Tuning a minibinder against a HAD family hydrolase

Our target was a HAD family hydrolase from Planctomycetota: MRLILEMDGPVVDVEPAVWAAYTAAASEAGVPRLDRAEFWRRFRIGDPAGRWVPGAAASKVPEFVRRFEARCELDECLELCAAQAETTTALIGLKRRAELVLVTVGLNKAARQRVLDREKLSEFFTRMLGLPGQPHLRAAPLRELHLMEGKTLICAASPALVQAAAGAGIPAVGIGQGIATTKRLTQAGASATFLTLAALDEDFDQGCPVLSAAHLVPGRPRVASPFGSLRARSEEADE

The starting design was a minibinder of 70 residues: MRKKIIRFILKIITIILNILDDFMEYLDEQIDNSKDESEKEKYKKLLKIAQELQSFFKSLYRFFQQKLRR

In silico complex, binder last:
């Protein structure tokens, strides 16, 4: 089995980079700012950029957006990223079950590689795949991986990757720890969602009750849960 | 048995966090569309409460996630 994991969010926390890009872009464009928590919330739900800078003249919003998008890809912003608290433990568990391929829709692969090396995460992945900036071109590199032997599952943290997976005919789950809410990922077409990579690893450890119920892997959950993504298992407690 | 209980708690917290995201999105829309300053202020107060609840449940999620790994 092959797991394609989105770097930005589930593997590394990008909130500090996005916040730094936001504050600098807002200052440069001369537009008002939200506080950090409010900005991150509106960013994650996919609000239009005008709602990140309320009170700004409409003519200034495109300038703010151009600066924000450029700054999100600067080395100085990306270097603020760090591994999520449970990233290493989750990757150890997932690597026992699958080949791990890292993917990003971000353009600055070199800075992202340096972050992985700094966080000592590079050893978990057979490669890093940088997808093209144009949405209609993203499916082809993913489709090439899917034609390789074995089943492929995409673990997406962005609507962009969920959509690229659909274009490639590859099943996708959403990981809600990152740049998009689980609602946004479901609306983009994710067949199931997990809050973190650790939660995905736990589903594998339990015999895939959530993944099987979503028809993403062979097999059935032992008990269907009335709570959707919640599971009661008859598995022995580890303690 | 104890891990089953922790897993259940984590799934409940996940549902709560998703509901809070949806609720805060709804509140944002009400604030932006309201023409009544008194009603707008009520929604802003609810939004603050929802943010505090979200912070609490994120911390609780992290606490139980760590317990599951022991």
């Amino acid at each position: 089995m092959r797991l394609i994991l989105e770097m930005d969010g589930p593997v590394v926390d990008v909130e500090p980079a996005v916040w730094a890009a936001y504050t600098a872009a807002a200052s440069e464009a001369g537009v008002p700012r939200l506080d950090r928590a409010e900005f991150w919330r509106r960013f994650r739900i996919g609000d239009p950029a005008g709602r990140w800078v309320p009170g700004a003249a409409a003519s200034k919003v495109p300038e703010f957006v151009r600066r924000f998008e450029a700054r999100c890809e600067l080395d100085e912003c990306l270097e603020l990223c760090a591994a999520q608290a449970e990233t290493t433990t989750a990757l150890i568990g997932l690597k026992r079950r699958a080949e791990l391929v890292l993917v990003t829709v971000g353009l600055n692969k070199a800075a992202r590689q340096r972050v992985l090396d700094r966080e000592k995460l590079s050893e978990f992945f057979t490669r890093m795949l940088g997808l093209p900036g144009q949405p209609h071109l993203r499916a082809a590199p993913l489709r090439e991986l899917h034609l390789m032997e074995g089943k492929t599952l995409i673990c997406a943290a962005s609507p962009a990757l969920v959509q690229a997976a659909a274009g490639a005919g590859i099943p996708a789950v959403g990981i809600g720890q990152g740049i998009a809410t689980t609602k946004r990922l479901t609306q983009a077409g994710a067949s199931a969602t997990f809050l973190t990579l650790a939660a995905l690893d736990e589903d594998f450890d339990q015999g895939c009750p959530v993944l099987s119920a979503a028809h993403l892997v062979p097999g059935r959950p032992r008990v269907a849960s009335p709570f959707g993504s919640l599971r009661a298992r008859s598995e022995e407690a580890d303690e | 048995m104890r891990k089953k209980i922790i897993r259940f708690i984590l799934k409940i917290i996940t549902i709560i966090l998703n509901i809070l995201d949806d609720f805060m999105e709804y509140l944002d829309e009400q604030i932006d569309n309201s023409k009544d300053e008194s009603e707008k202020e009520k929604y802003k107060k609810l939004l603050k409460i929802a943010q505090e609840l979200q912070s609490f449940f994120k911390s609780l999620y992290r606490f139980f996630q760590q317990k599951l790994r022991r």

Every structure and binding effect we will discuss was inferred by computation, and none was observed in an experiment.

Let's begin with the site. On one side, the target's R41, R42, R44, R51 and K183 formed a basic patch, which paired with D21, E25, D28 and D32 on the binder's first helix. On the other side, the target's acidic D201, E202 and D205 met the binder's R7 and R69. Between them, Y61 and Q65 on the binder's second helix rested against the target's L195 and A198.

A script made each candidate by placing substitutions in the working design, meaning the best binder so far.

The first candidate carried R2->Y and K11->N, and its predicted affinity was much lower. Both removed a positive charge from the first helix, though neither original residue had a steady target contact. The candidate could not be placed reliably on the target, so contacts left this loss unexplained.

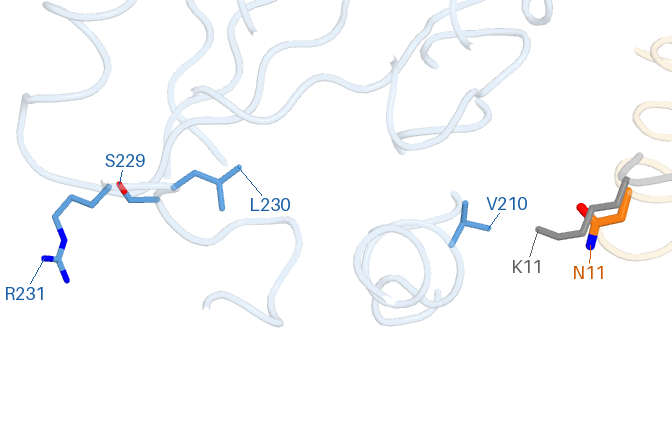
K11->N is shown with the old side chain in gray, the new one in orange, and target residues V210, S229, L230 and R231 in blue. Each close-up shows one of several predicted models, with close polar atoms joined by dashes; only those that persist from model to model count as bonds in the text.

Next came I12->M and Q51->D, a pair predicted to be deleterious. The binder's I12 had no lasting target partner, while Q51, on the second helix, grazed the target's E38 and R41. An aspartate might have been repelled by E38, but there was no dependable binding pose in which to check that.

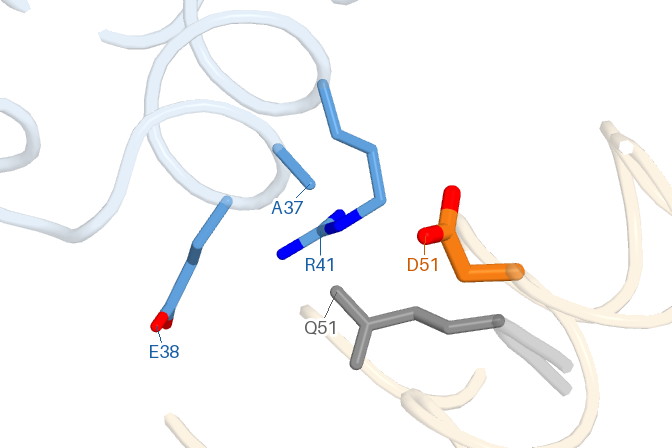
Q51->D is shown with target residues A37, E38 and R41.

With I6->L and D21->S, both on the first helix, predicted affinity was far lower. The binder's I6 had no steady contact, but D21 had formed a salt bridge with target R44 and leaned on target T181. Serine is shorter and uncharged, so losing that bridge was a plausible cause, although the new pose was uncertain and neither substitution was tested alone.

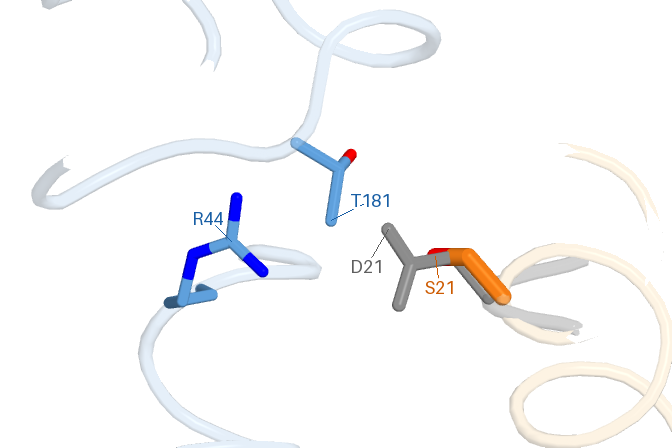
D21->S is shown with target R44 and T181, with the candidate laid onto the earlier design's pose.

The combination of I12->V and I15->F was predicted to be neutral. Neither first-helix position engaged the target steadily before or after, whether its side chain shrank or grew. The binder's R7 stopped packing against target E202 at no evident cost, and the starting sequence remained the working design.

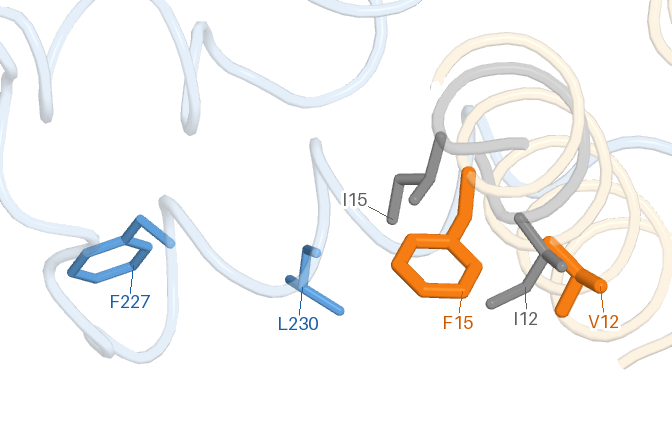
I12->V and I15->F appear with target F227 and L230.

K11->Y with R62->S left predicted affinity about the same. The tyrosine found no target partner, and the serine on the second helix only brushed target E86, as the arginine had. The pose shifted and binder R7 lost its salt bridge to target D205, suggesting that this bridge was dispensable. Neither substitution was kept.

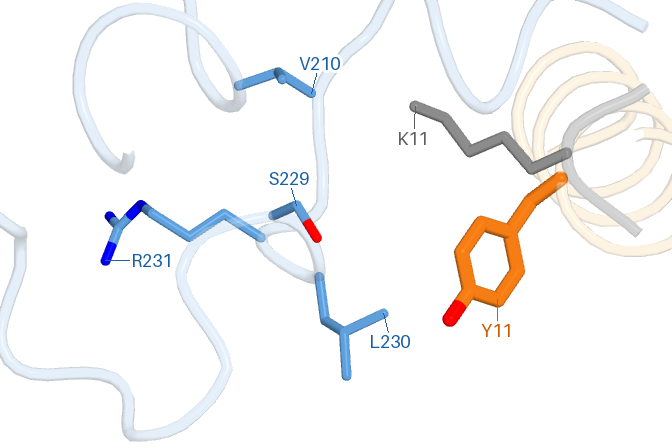
K11->Y appears with target V210, S229, L230 and R231.

The next candidate combined N18->E and Q65->M, and predicted affinity was much higher. On the first helix, glutamate kept the hydrogen bond that asparagine had made to target T182. On the second, methionine lay against target A198 and A199, where glutamine had reached only A198. The pose shifted, adding hydrogen bonds from binder Y61 to target T196 and from binder R69 to the backbone of target T89. A flexible, nonpolar side chain probably suited the two alanines, but the credit belonged to the pair, and both entered the working design.

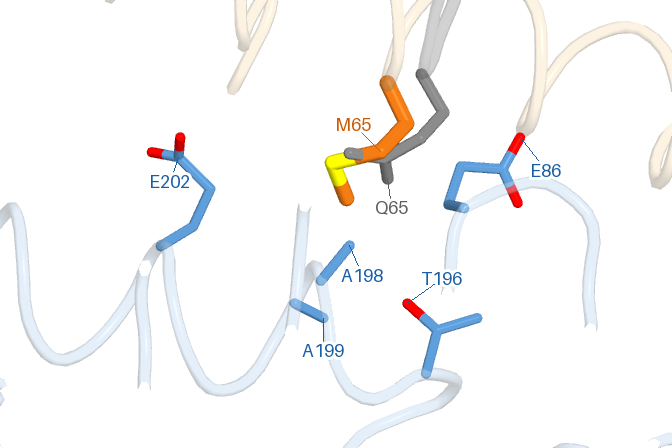
Q65->M is shown among target E86, T196, A198, A199 and E202.

On that background, L17->K and D32->S were predicted to be deleterious. Lysine packed against target L195, which leucine had only skimmed, while serine gave up the aspartate's salt bridges to target R42 and R51. Binder E29 picked up a bridge to R51, apparently without making up the difference. The cost could have come from the lost charge pairs or from putting a charge beside a hydrophobic residue.

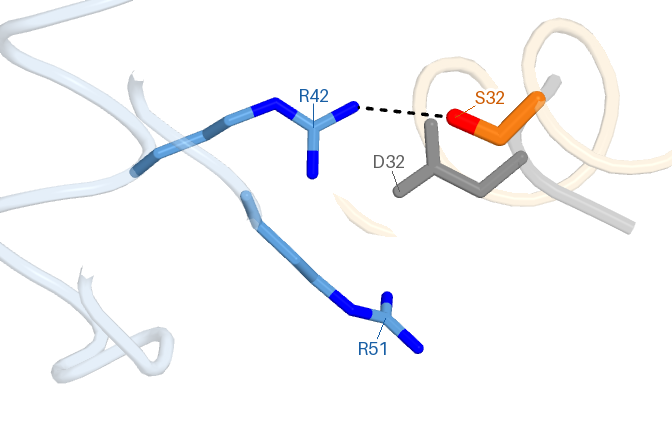
D32->S is shown with target R42 and R51.

For L47->Q and R69->Q, both on the second helix, predicted affinity was essentially unchanged. Binder position 47 traded packing against target R41 for a hydrogen bond to it. Position 69 lost salt bridges to target D201 and E202, along with its hydrogen bonds to the target backbone, and settled against target E86 and T89. Gains elsewhere, including a bridge from binder D28 to target R51, may have offset those losses. The working design stayed as it was.

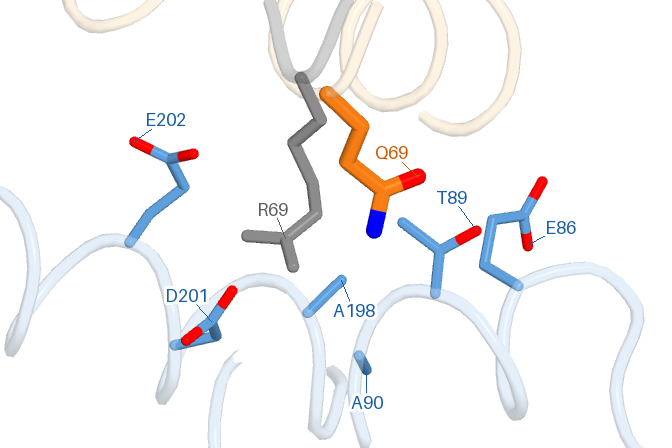
R69->Q appears with target E86, T89, A90, A198, D201 and E202.

E18->S together with R69->L was predicted to be strongly deleterious. Serine lost the hydrogen bond to target T182, and leucine lay against target E86 and T89 without the arginine's polar contacts. Since losing R69 had just been tolerated, the damage might have reflected the short serine, a nonpolar leucine in acidic surroundings, or a lack of compensating contacts.

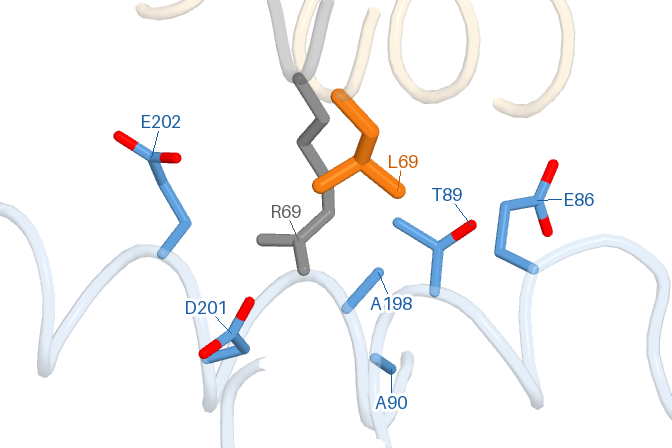
R69->L appears with target E86, T89, A90, A198, D201 and E202.

Then came E18->D, D28->W and Y61->D, which gave a much lower predicted affinity. They shortened the side chain bonded to target T182, replaced an acidic partner of target R41 with a bulky ring, and put a charge where tyrosine had covered target L195 and T196. Any of these could have hurt, and no trustworthy pose emerged to help tell them apart.

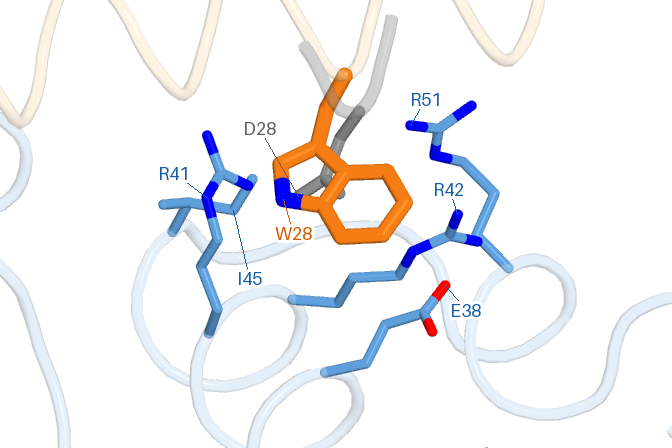
D28->W is shown among target E38, R41, R42, I45 and R51.

A candidate with S34->T, K44->R and Q54->Y was predicted to be neutral. Binder positions 34, in the loop, and 44, on the second helix, made no steady target contact in either form. At position 54, tyrosine formed a hydrogen bond to the target's R44 that glutamine had lacked. A new bond thus did not guarantee a gain, and the candidate was set aside.

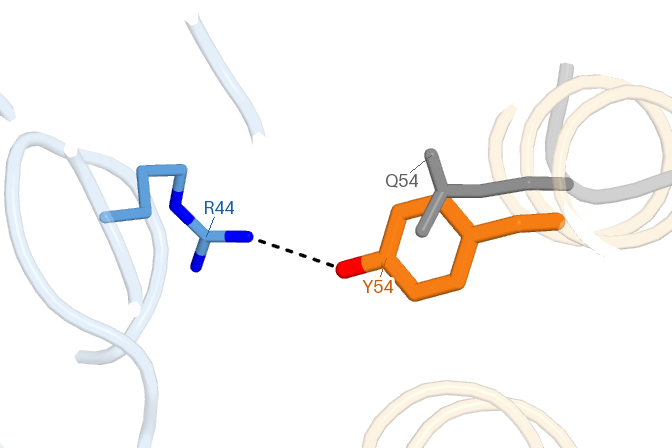
Q54->Y is shown with target R44.

When L17->I was paired with Q54->Y, predicted affinity was higher. Tyrosine again bonded to target R44, and isoleucine turned a glancing contact with target L195 into proper packing. Binder Q51 also gained a hydrogen bond to target R41. Because the previous candidate had carried the same tyrosine, the hydrophobic fit of isoleucine seemed the likelier contributor, though the two may have worked together. Both were carried forward.

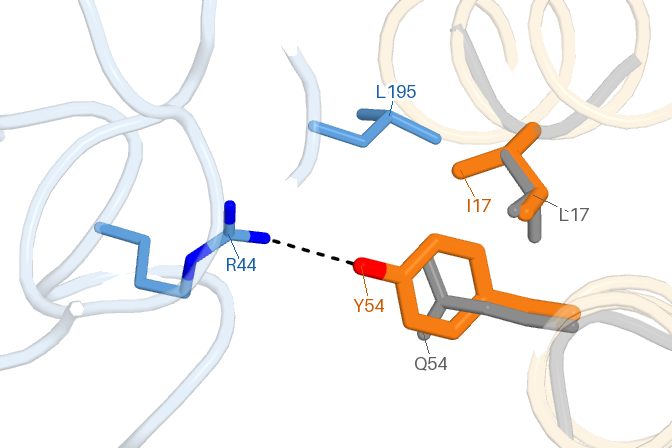
L17->I and Q54->Y are shown with target R44 and L195.

E25->L and R69->Q lowered predicted affinity relative to this new working design. Leucine packed against target R41 and I45 but forfeited the glutamate's salt bridge to target K183. Glutamine rested on target T89 and lost the bridges to target D201 and E202. Removing charge pairs on both sides of the site probably cost more than the added packing returned.

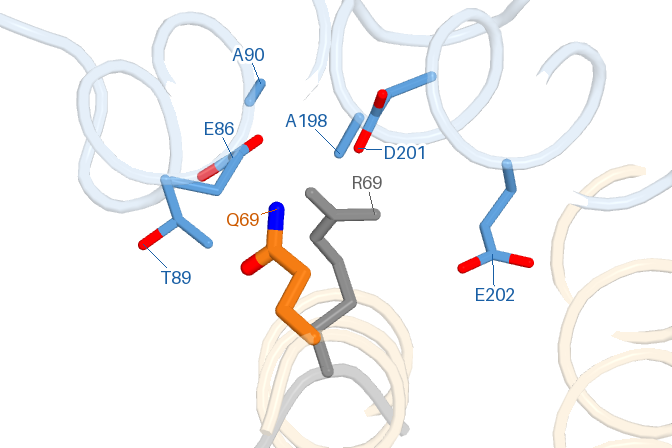
R69->Q is shown among target E86, T89, A90, A198, D201 and E202.

The set of D21->F, L47->F and Y54->F was predicted to be highly deleterious. The binder took a different pose, in which its F21 lay against target R44, G176 and L195 with no salt bridge. Binder F47 still touched target R41, while F54, lacking tyrosine's hydroxyl, lost its hold on target R44. That arginine had been deprived of its polar partners, which offered a reasonable explanation.

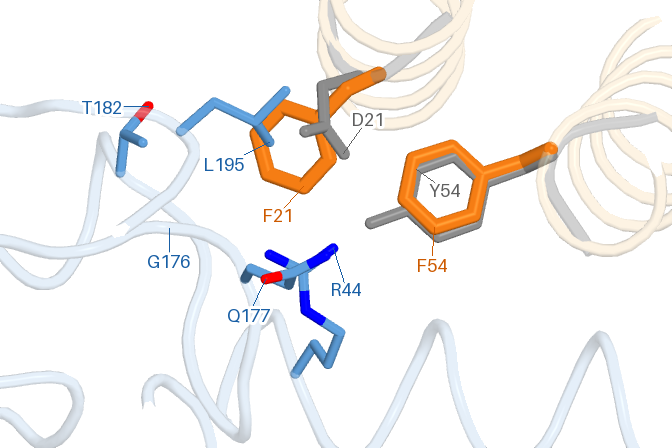
D21->F and Y54->F appear with target R44, G176, Q177, T182 and L195, with the old binder laid onto the new pose.

Another candidate brought D28->L, K58->F and Q66->A, and it was predicted to be beneficial. The aspartate had bridged to target R41 and R42, but sat near the like charge of target E38. Leucine packed against all of them. Phenylalanine reached target Q177 and T196, where lysine had no steady partner, and alanine surrendered a hydrogen bond to target E86. As the pose shifted, binder D21 switched from target R44 to R41, and binder E18 let go of target T182. Better packing and less repulsion may have outweighed the lost polar contacts. All three substitutions were kept.

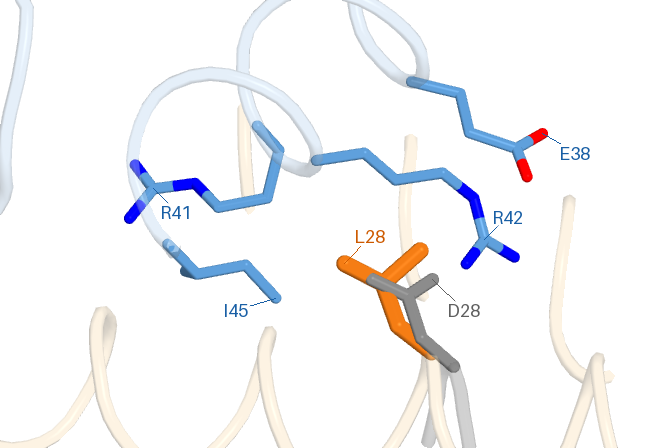
D28->L is shown with target E38, R41, R42 and I45.

That candidate was the best overall, with a predicted affinity far higher than at the start. It carried L17->I, N18->E, D28->L, Q54->Y, K58->F, Q65->M and Q66->A.

Its sequence was: MRKKIIRFILKIITIIIEILDDFMEYLLEQIDNSKDESEKEKYKKLLKIAQELYSFFFSLYRFFMAKLRR

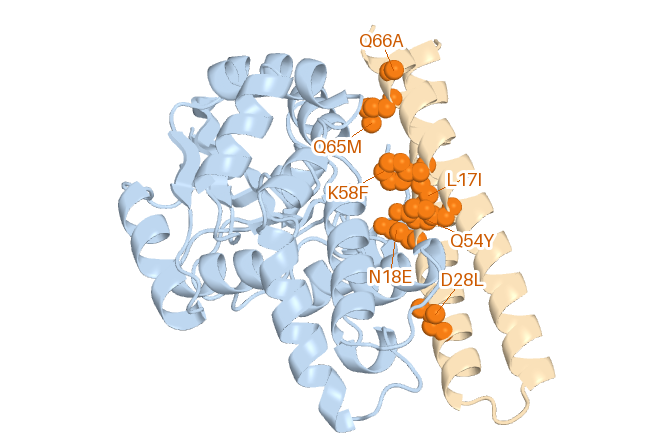
The whole final complex is shown with the target in pale blue, the binder in pale orange, and side chains that differ from the start as orange spheres.

So what did this target want from a binder? The predictions favored a nonpolar center, with binder I17 and Y61 on target L195, an aromatic F58 against target Q177 and T196, and M65 across target A198 and A199. Around it they favored complementary charge, with acids at binder positions 21, 25 and 32 facing the basic patch and arginine at 69 facing the acidic one, although one candidate tolerated its loss. Within the basic patch, they favored designs with leucine at binder position 28, beside target E38, and tyrosine at 54, offering its hydroxyl to target R44. Glutamate at binder position 18 also belonged to the favored designs, though its role remained unclear.

The predictions went against candidates that removed the acid at 21, 25 or 32, shortened residue 18, or put a charge at 17 or 61. Since substitutions always came in groups, those preferences were firmer for the combinations than for any single residue.